Biochemist: The target is a thioesterase from Bdellovibrionales, possibly just one domain: MTEIFKNRIQIKFHQADPAGIMYFAQIFTLAHDSFELFIQKAGFTWTEWFQENKYLIPIRHAESDFQRPFLAGQFYEIEVTVAHFSTSSFQMQYTFKKNDVIHAVVKMIHTCLDKSSFQKINLPEDIKTRLSPFLKET

The starting design is an 81-residue minibinder: GEYYLSTSPPRMSESEIKKELKKALLEILKRSGLPVPVVKRANVSRDSGGSWKLSVDIYYPEDLGDPKVVAKLDPSDRVEN

A model of the two together, with the target as the first chain:
Amino acid sequence: MTEIFKNRIQIKFHQADPAGIMYFAQIFTLAHDSFELFIQKAGFTWTEWFQENKYLIPIRHAESDFQRPFLAGQFYEIEVTVAHFSTSSFQMQYTFKKNDVIHAVVKMIHTCLDKSSFQKINLPEDIKTRLSPFLKET
Amino acid sequence: GEYYLSTSPPRMSESEIKKELKKALLEILKRSGLPVPVVKRANVSRDSGGSWKLSVDIYYPEDLGDPKVVAKLDPSDRVEN
Repeated sequence: MTEIFKNRIQIKFHQADPAGIMYFAQIFTLAHDSFELFIQKAGFTWTEWFQENKYLIPIRHAESDFQRPFLAGQFYEIEVTVAHFSTSSFQMQYTFKKNDVIHAVVKMIHTCLDKSSFQKINLPEDIKTRLSPFLKET
Repeated sequence: GEYYLSTSPPRMSESEIKKELKKALLEILKRSGLPVPVVKRANVSRDSGGSWKLSVDIYYPEDLGDPKVVAKLDPSDRVEN
């Protein structure tokens, strides 16, 4: 049973070209804004994740499947799920929708490292436990 | 602009795409406090249905000059010059 975190966003004037179409790279910024809300919903504090850094959790991979345009001033819903757990990493998925129509799917892989050695570590149990309710069903 | 249509890849070289992705990723990482990334591989492909896909690998290579970040973050990453 998968929980889906939902976040509504508006494409801002500065995020779009003169024709009103969003610059493609802005989609990663929008996805990460939703991630910051998501980890708090999952039970972490913002400070715990981004400043205290019990672990180092860099983004190692990002991808986007652009299916429909994003227009300045318009609103889109972002559905946030965990797509996959691996030994040291988790993959986030951001499904951007308008009126139930998918406009894009973004995925980002976060890899957990030991703070002192900077080597990959097994996905910490607290991360796995708190993110597991949002894992997509197979 | 036609180069920003969602059903078409941008009219940009791979180098220009990497530059724009790096800018966006730096904005994310500056806000999150993570080390500065380097975009190493960017792949752009067009779907048969007219949509397009973008993927990028993000590395913290030795050329960043910080020993704590460079060599230890990705000891298997030897695609550098």

How does it sit?

Structural biologist: Its second strand pairs with the target strand spanning Arg60 to Phe66. Binder Trp52 and Leu54 join the first helix in covering target Phe24 and Phe28. All structures and binding effects here come from prediction, with no laboratory measurement behind them.

Biochemist: With that design as the baseline, what does Leu34Ser/Ser55Phe/Lys68Ile/Leu73Tyr do?

Structural biologist: It underperforms in silico. Binder Leu34, Ser55 and Leu73 originally touch target Pro58, Glu63 and Leu113, respectively. The variant has no reliable placement, so the cause is unclear.

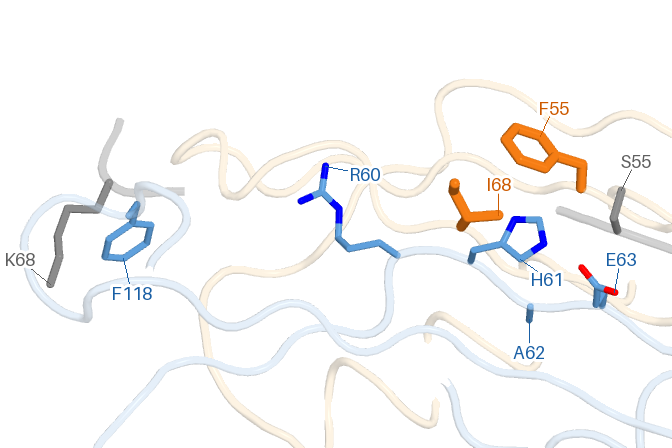
Lys68Ile and Ser55Phe overlaid on the earlier pose near target Glu63 and Phe118, with old side chains gray, new ones orange and target residues blue. Throughout, dashed lines are the polar contacts of just the one model drawn; the text goes by what most predictions agree on, which may be fewer bonds.

Biochemist: And Leu54Ile/Asp57His?

Structural biologist: The calculation sees little difference. Binder Ile54 keeps target Phe24 and Phe66 but loses Phe28, while His57 preserves the hydrogen bond to target His61 and adds packing. Binder Asp63 also gains a salt bridge to target Arg60.

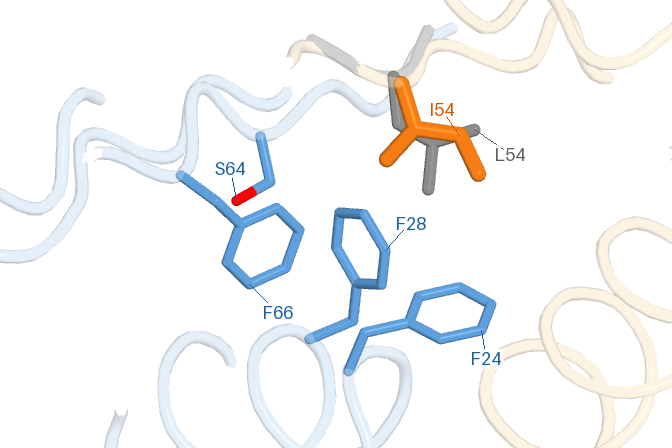
Leu54Ile beside target Phe24, Phe28 and Phe66.

Biochemist: What about Tyr3Phe/Leu54Tyr/Tyr59Phe/Leu73Ile?

Structural biologist: It scores level with the baseline. Tyrosine at binder position 54 also loses target Phe28, and the other substituted residues make little contact. The pose shifts, trading some contacts for others.

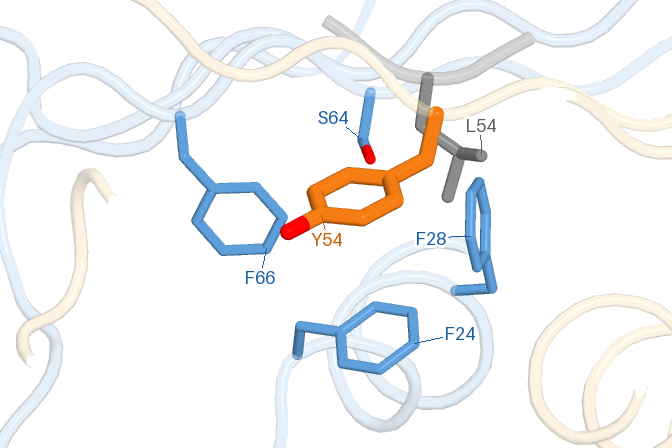
Leu54Tyr with target Phe24, Phe28 and Phe66.

Biochemist: Next is Ile28Tyr/Ser51Leu/Leu54Met/Lys72Val.

Structural biologist: That is disfavored by the calculation, and its pose is uncertain. Binder Ile28 originally nestles against target Phe28, Thr29 and His32. A tyrosine might crowd that spot, but any of the substitutions could be responsible.

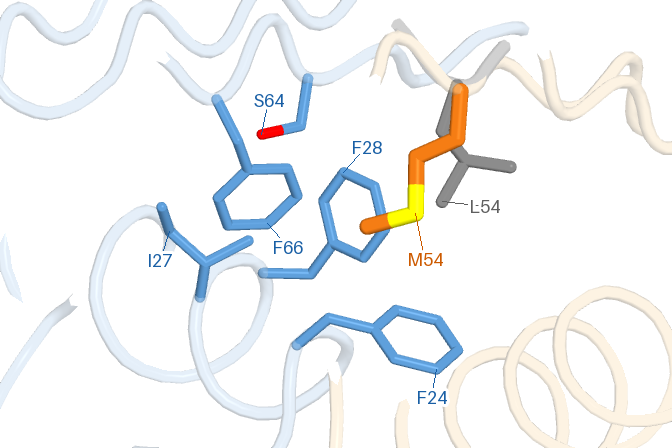
Leu54Met near target Phe24, Ile27, Phe28 and Phe66.

Biochemist: How does Ser51Gln/Ile58Phe fare?

Structural biologist: The predicted effect is neutral. Binder Gln51 still meets target Gln67, and Phe58 keeps the packing on target Ile59 and Arg60. The bridge from binder Asp63 to target Arg60 appears again, while some packing on the target's phenylalanines disappears.

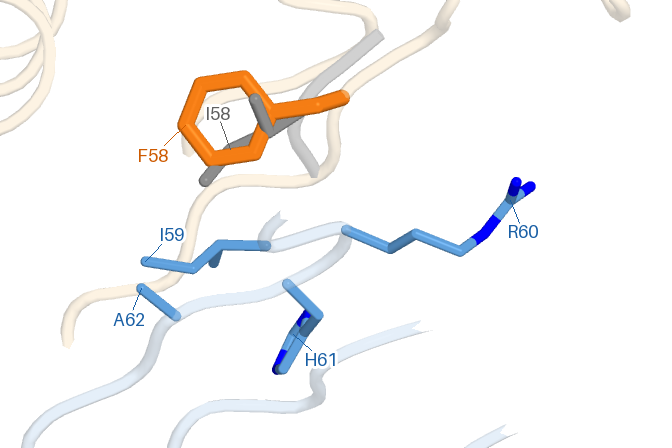
Ile58Phe alongside target Ile59 and Arg60.

Biochemist: And Tyr4His/Asp74Ser?

Structural biologist: It is expected to make little difference. Binder Tyr4 lies against target Asp17 and Ile21, whereas histidine finds no lasting partner and the pose moves. That loop contact seems dispensable, as does binder Asp74's glancing touch on target Arg60.

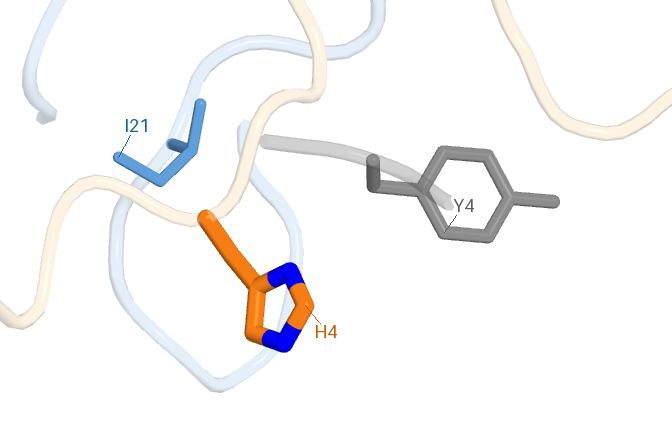
Tyr4His near target Ile21, with the old binder overlaid on the new pose.

Biochemist: What comes of Leu54Val/Gly65Arg?

Structural biologist: It outperforms the baseline in silico by a wide margin and replaces it. Binder Val54 gives up target Phe24 and Phe66 but retains Phe28 and the backbone bond to Ser64. The pose shifts, bringing binder Leu25 onto target Ala62, Pro35 onto target Leu56, and Asp63 into its bridge with target Arg60.

Valine is small and suits strands, so it may let the binder settle differently. Binder Arg65 makes no steady contact, but could act indirectly, so neither substitution earns sole credit.

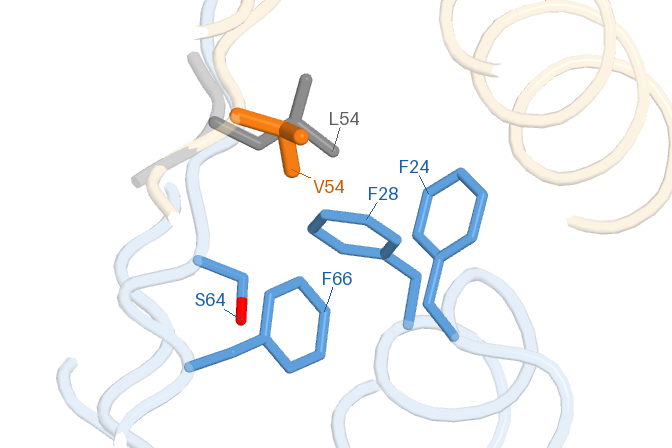
Leu54Val among target Phe24, Phe28, Ser64 and Phe66.

Biochemist: From there, Leu5Tyr/Asp63Phe?

Structural biologist: That is expected to hurt. Binder position 63 exchanges its salt bridge with target Arg60 for packing on Phe118, while Tyr5 only grazes target Ile21. The pose moves, separating binder Pro35 from target Leu56 and Glu62 from target Phe118. The added ring apparently cannot repay those losses.

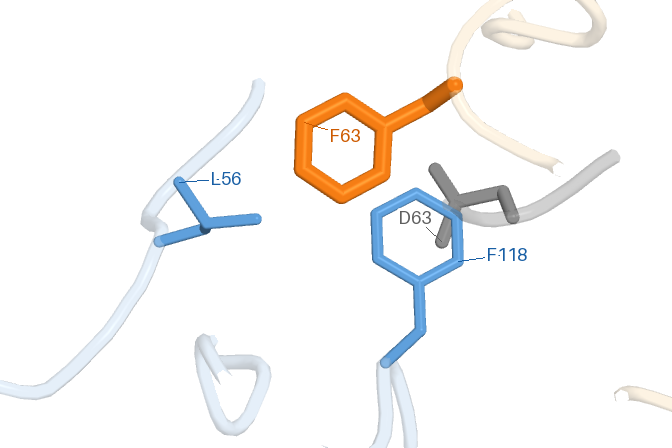
Asp63Phe near target Leu56 and Phe118, with the old binder overlaid on the new pose.

Biochemist: What about Tyr4Phe/Lys53Arg?

Structural biologist: The prediction stays about the same. Binder Arg53 forms a salt bridge with target Glu63 and rests on Asp65, which the lysine only brushes. A positive charge suits that acidic pair, yet brings no net gain here. Binder Phe4 loses a marginal touch on target Arg68.

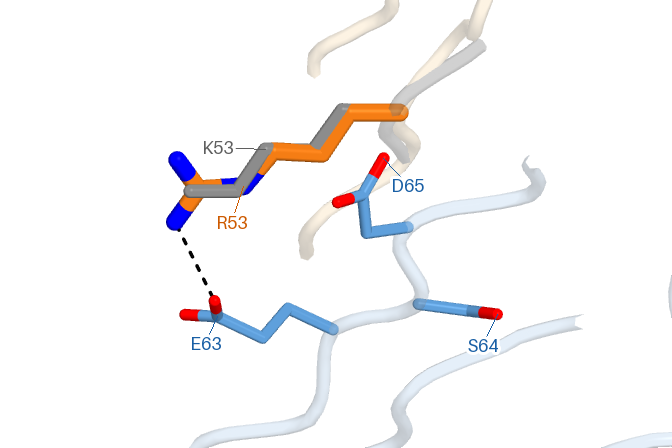
Lys53Arg beside target Glu63, Ser64 and Asp65.

Biochemist: And Ser6Gln/Lys40Leu/Ser45Glu/Arg65Lys?

Structural biologist: The calculation favors it strongly, making it the new baseline. Where binder Ser6 only skims target Pro69, the longer glutamine hydrogen-bonds to the backbone of target Arg68. Binder Ser8 now packs on target Asp17 and Tyr23 and forms a backbone bond with Met22. Anchoring this loop plausibly explains the gain, though the other three substitutions, which lack steady target contacts, may contribute.

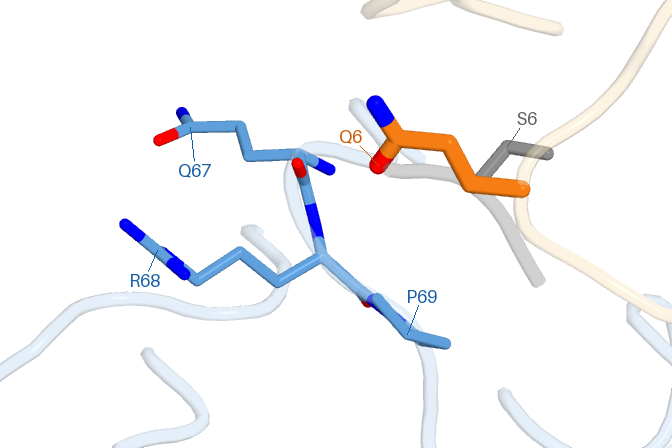
Ser6Gln next to target Gln67, Arg68 and Pro69.

Biochemist: How does Pro9Leu/Ser32Glu compare?

Structural biologist: It comes out even in silico. Binder Glu32 reaches target His32 with a hydrogen bond that serine lacks. Meanwhile, with the proline gone, binder Thr7 leaves target Phe24 and Phe66, and Ser8 loses its bond to target Asp17. Gain and loss may cancel.

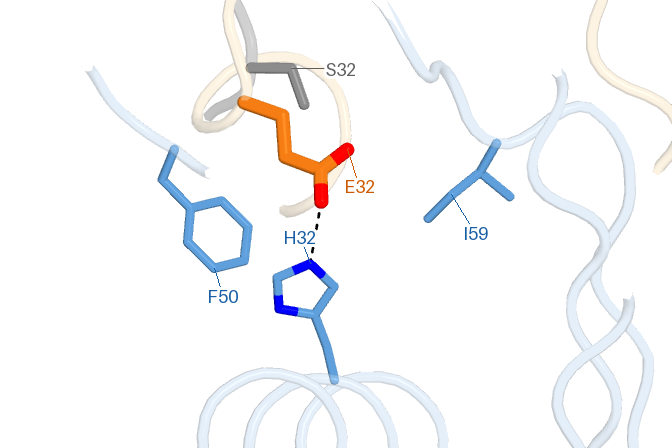
Ser32Glu with target His32, Phe50 and Ile59.

Biochemist: Then Leu25Tyr/Ile58Glu?

Structural biologist: It scores far below the baseline. Binder Tyr25 gives up target Phe28 and hydrogen-bonds to the backbone of Ile59. Binder Glu58 keeps the strand pairing but puts a charge against that nonpolar target isoleucine, which is probably costly. Binder Leu29 and Pro35 also lose target Ile59 and Pro58, respectively.

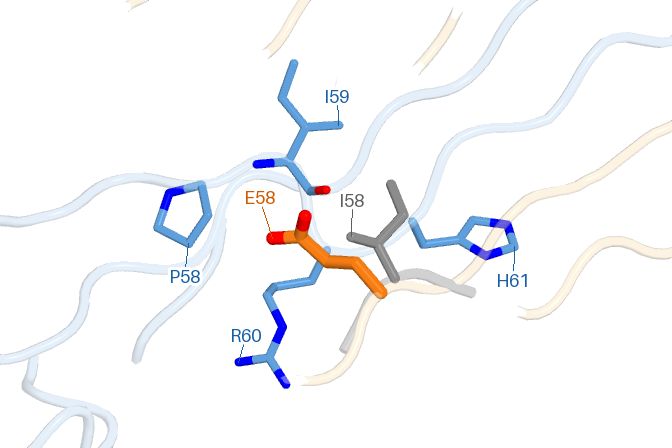
Ile58Glu beside target Pro58, Ile59 and Arg60.

Biochemist: And Leu21Met/Leu25Tyr/Arg31Val/Asp57Glu?

Structural biologist: The predicted effect is negative. Binder Met21 holds target Phe28 but loses Phe24, and Tyr25 abandons target Phe28 and Ala62 for Ile59. Binder Glu57 still bonds to target His61. Both Tyr25 variants cost binder Leu29 its packing and Val56 its bond to target His61, suggesting the ring is too bulky, although neither isolates it.

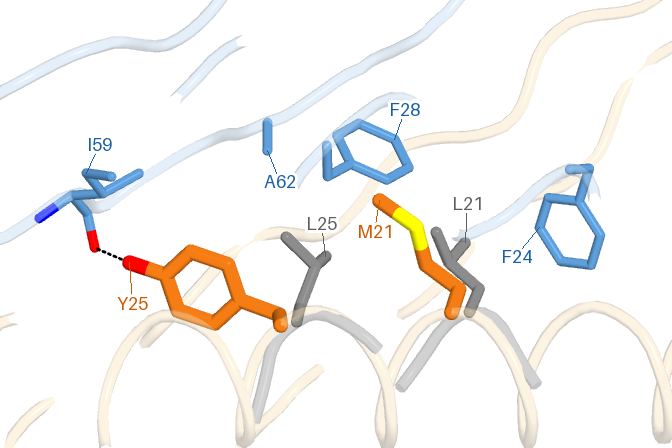
Leu25Tyr and Leu21Met near target Phe24, Phe28, Ile59 and Ala62.

Biochemist: What does Ser8Asn/Ser15Ala/Ile58Val/Glu62Gly do?

Structural biologist: The calculation is indifferent. Binder Asn8 loses all of the serine's contacts, Val58 keeps target Arg60 but loses Ile59, and Gly62 leaves target Phe118. The contacts do not explain this tolerance, which cautions against crediting binder Ser8 for the earlier gain.

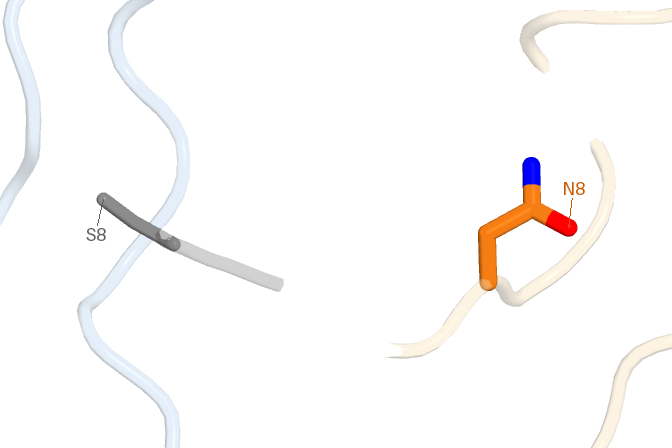
Ser8Asn with the old binder overlaid on the new pose and no target residue near enough to draw.

Biochemist: What about Ser32Glu/Val36Ala?

Structural biologist: It ties with the baseline in silico. Binder Glu32 again bonds to target His32, now also touching Phe50, while position 36 makes no steady contact either way. No losses appear elsewhere, so that hydrogen bond seems worth little.

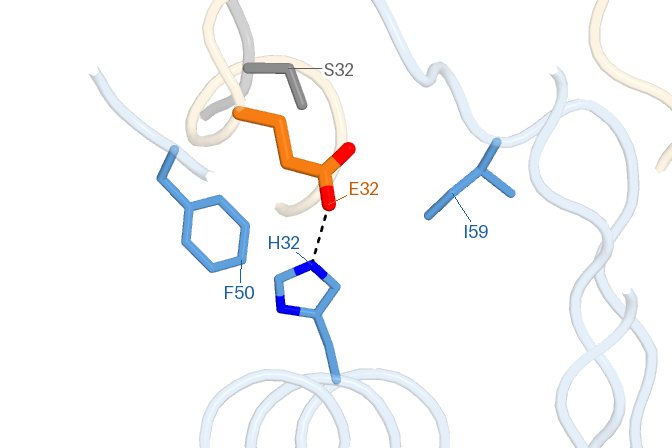
Ser32Glu near target His32 and Phe50.

Biochemist: And Ala24Lys/Ser51Lys?

Structural biologist: No real change is predicted. Binder Lys24 keeps alanine's contact with target Ala25 and adds a hydrogen bond to Thr29, while Lys51 still meets target Gln67. Binder Val54 loses its packing on target Ser64. Both substituted sites appear to have room for long polar side chains.

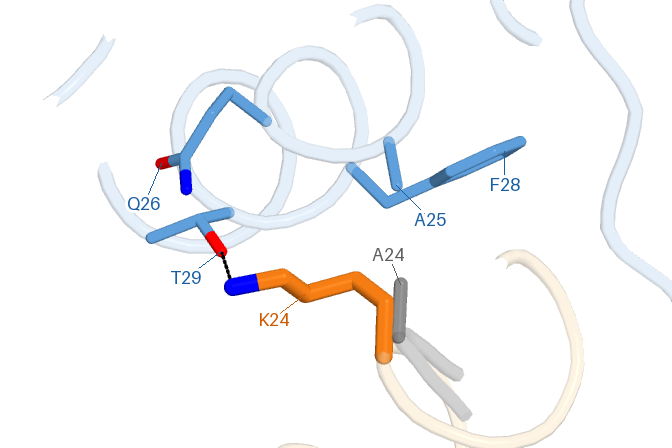
Ala24Lys beside target Ala25, Phe28 and Thr29.

Biochemist: Which design comes out best overall?

Structural biologist: The one from the Ser6Gln/Lys40Leu/Ser45Glu/Arg65Lys step, which differs from the start by Ser6Gln/Lys40Leu/Ser45Glu/Leu54Val/Gly65Lys. It scores far above the starting design, with a confidently modelled interface.

Its sequence is: GEYYLQTSPPRMSESEIKKELKKALLEILKRSGLPVPVVLRANVERDSGGSWKVSVDIYYPEDLKDPKVVAKLDPSDRVEN

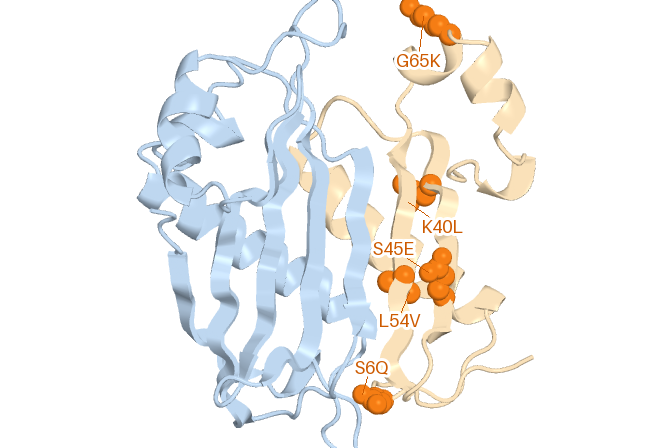
The final complex, with the target pale blue, the binder pale orange and side chains differing from the start as orange spheres.

Biochemist: So what does this target want from a binder?

Structural biologist: The predictions favor backbone pairing of binder positions 52, 54, 56 and 58 with target Phe66, Ser64, Ala62 and Arg60. Around it, they favor nonpolar cover for target Phe24, Phe28 and Ile59, supplied by binder Trp52, a compact Val54, Ile58, and the helix residues Leu21, Leu25, Ile28 and Leu29.

At the edges, the favored design has binder Gln6 reaching the backbone of target Arg68, a basic residue at 53 facing target Glu63, and a hydrogen-bonding residue at 57 for target His61. Extra hydrogen bonds from binder positions 24 and 32 bring no evident predicted gain.

The changes to avoid are tyrosine at binder position 25, glutamate at 58 and phenylalanine replacing Asp63, bearing in mind that each is disfavored only in combination with other substitutions.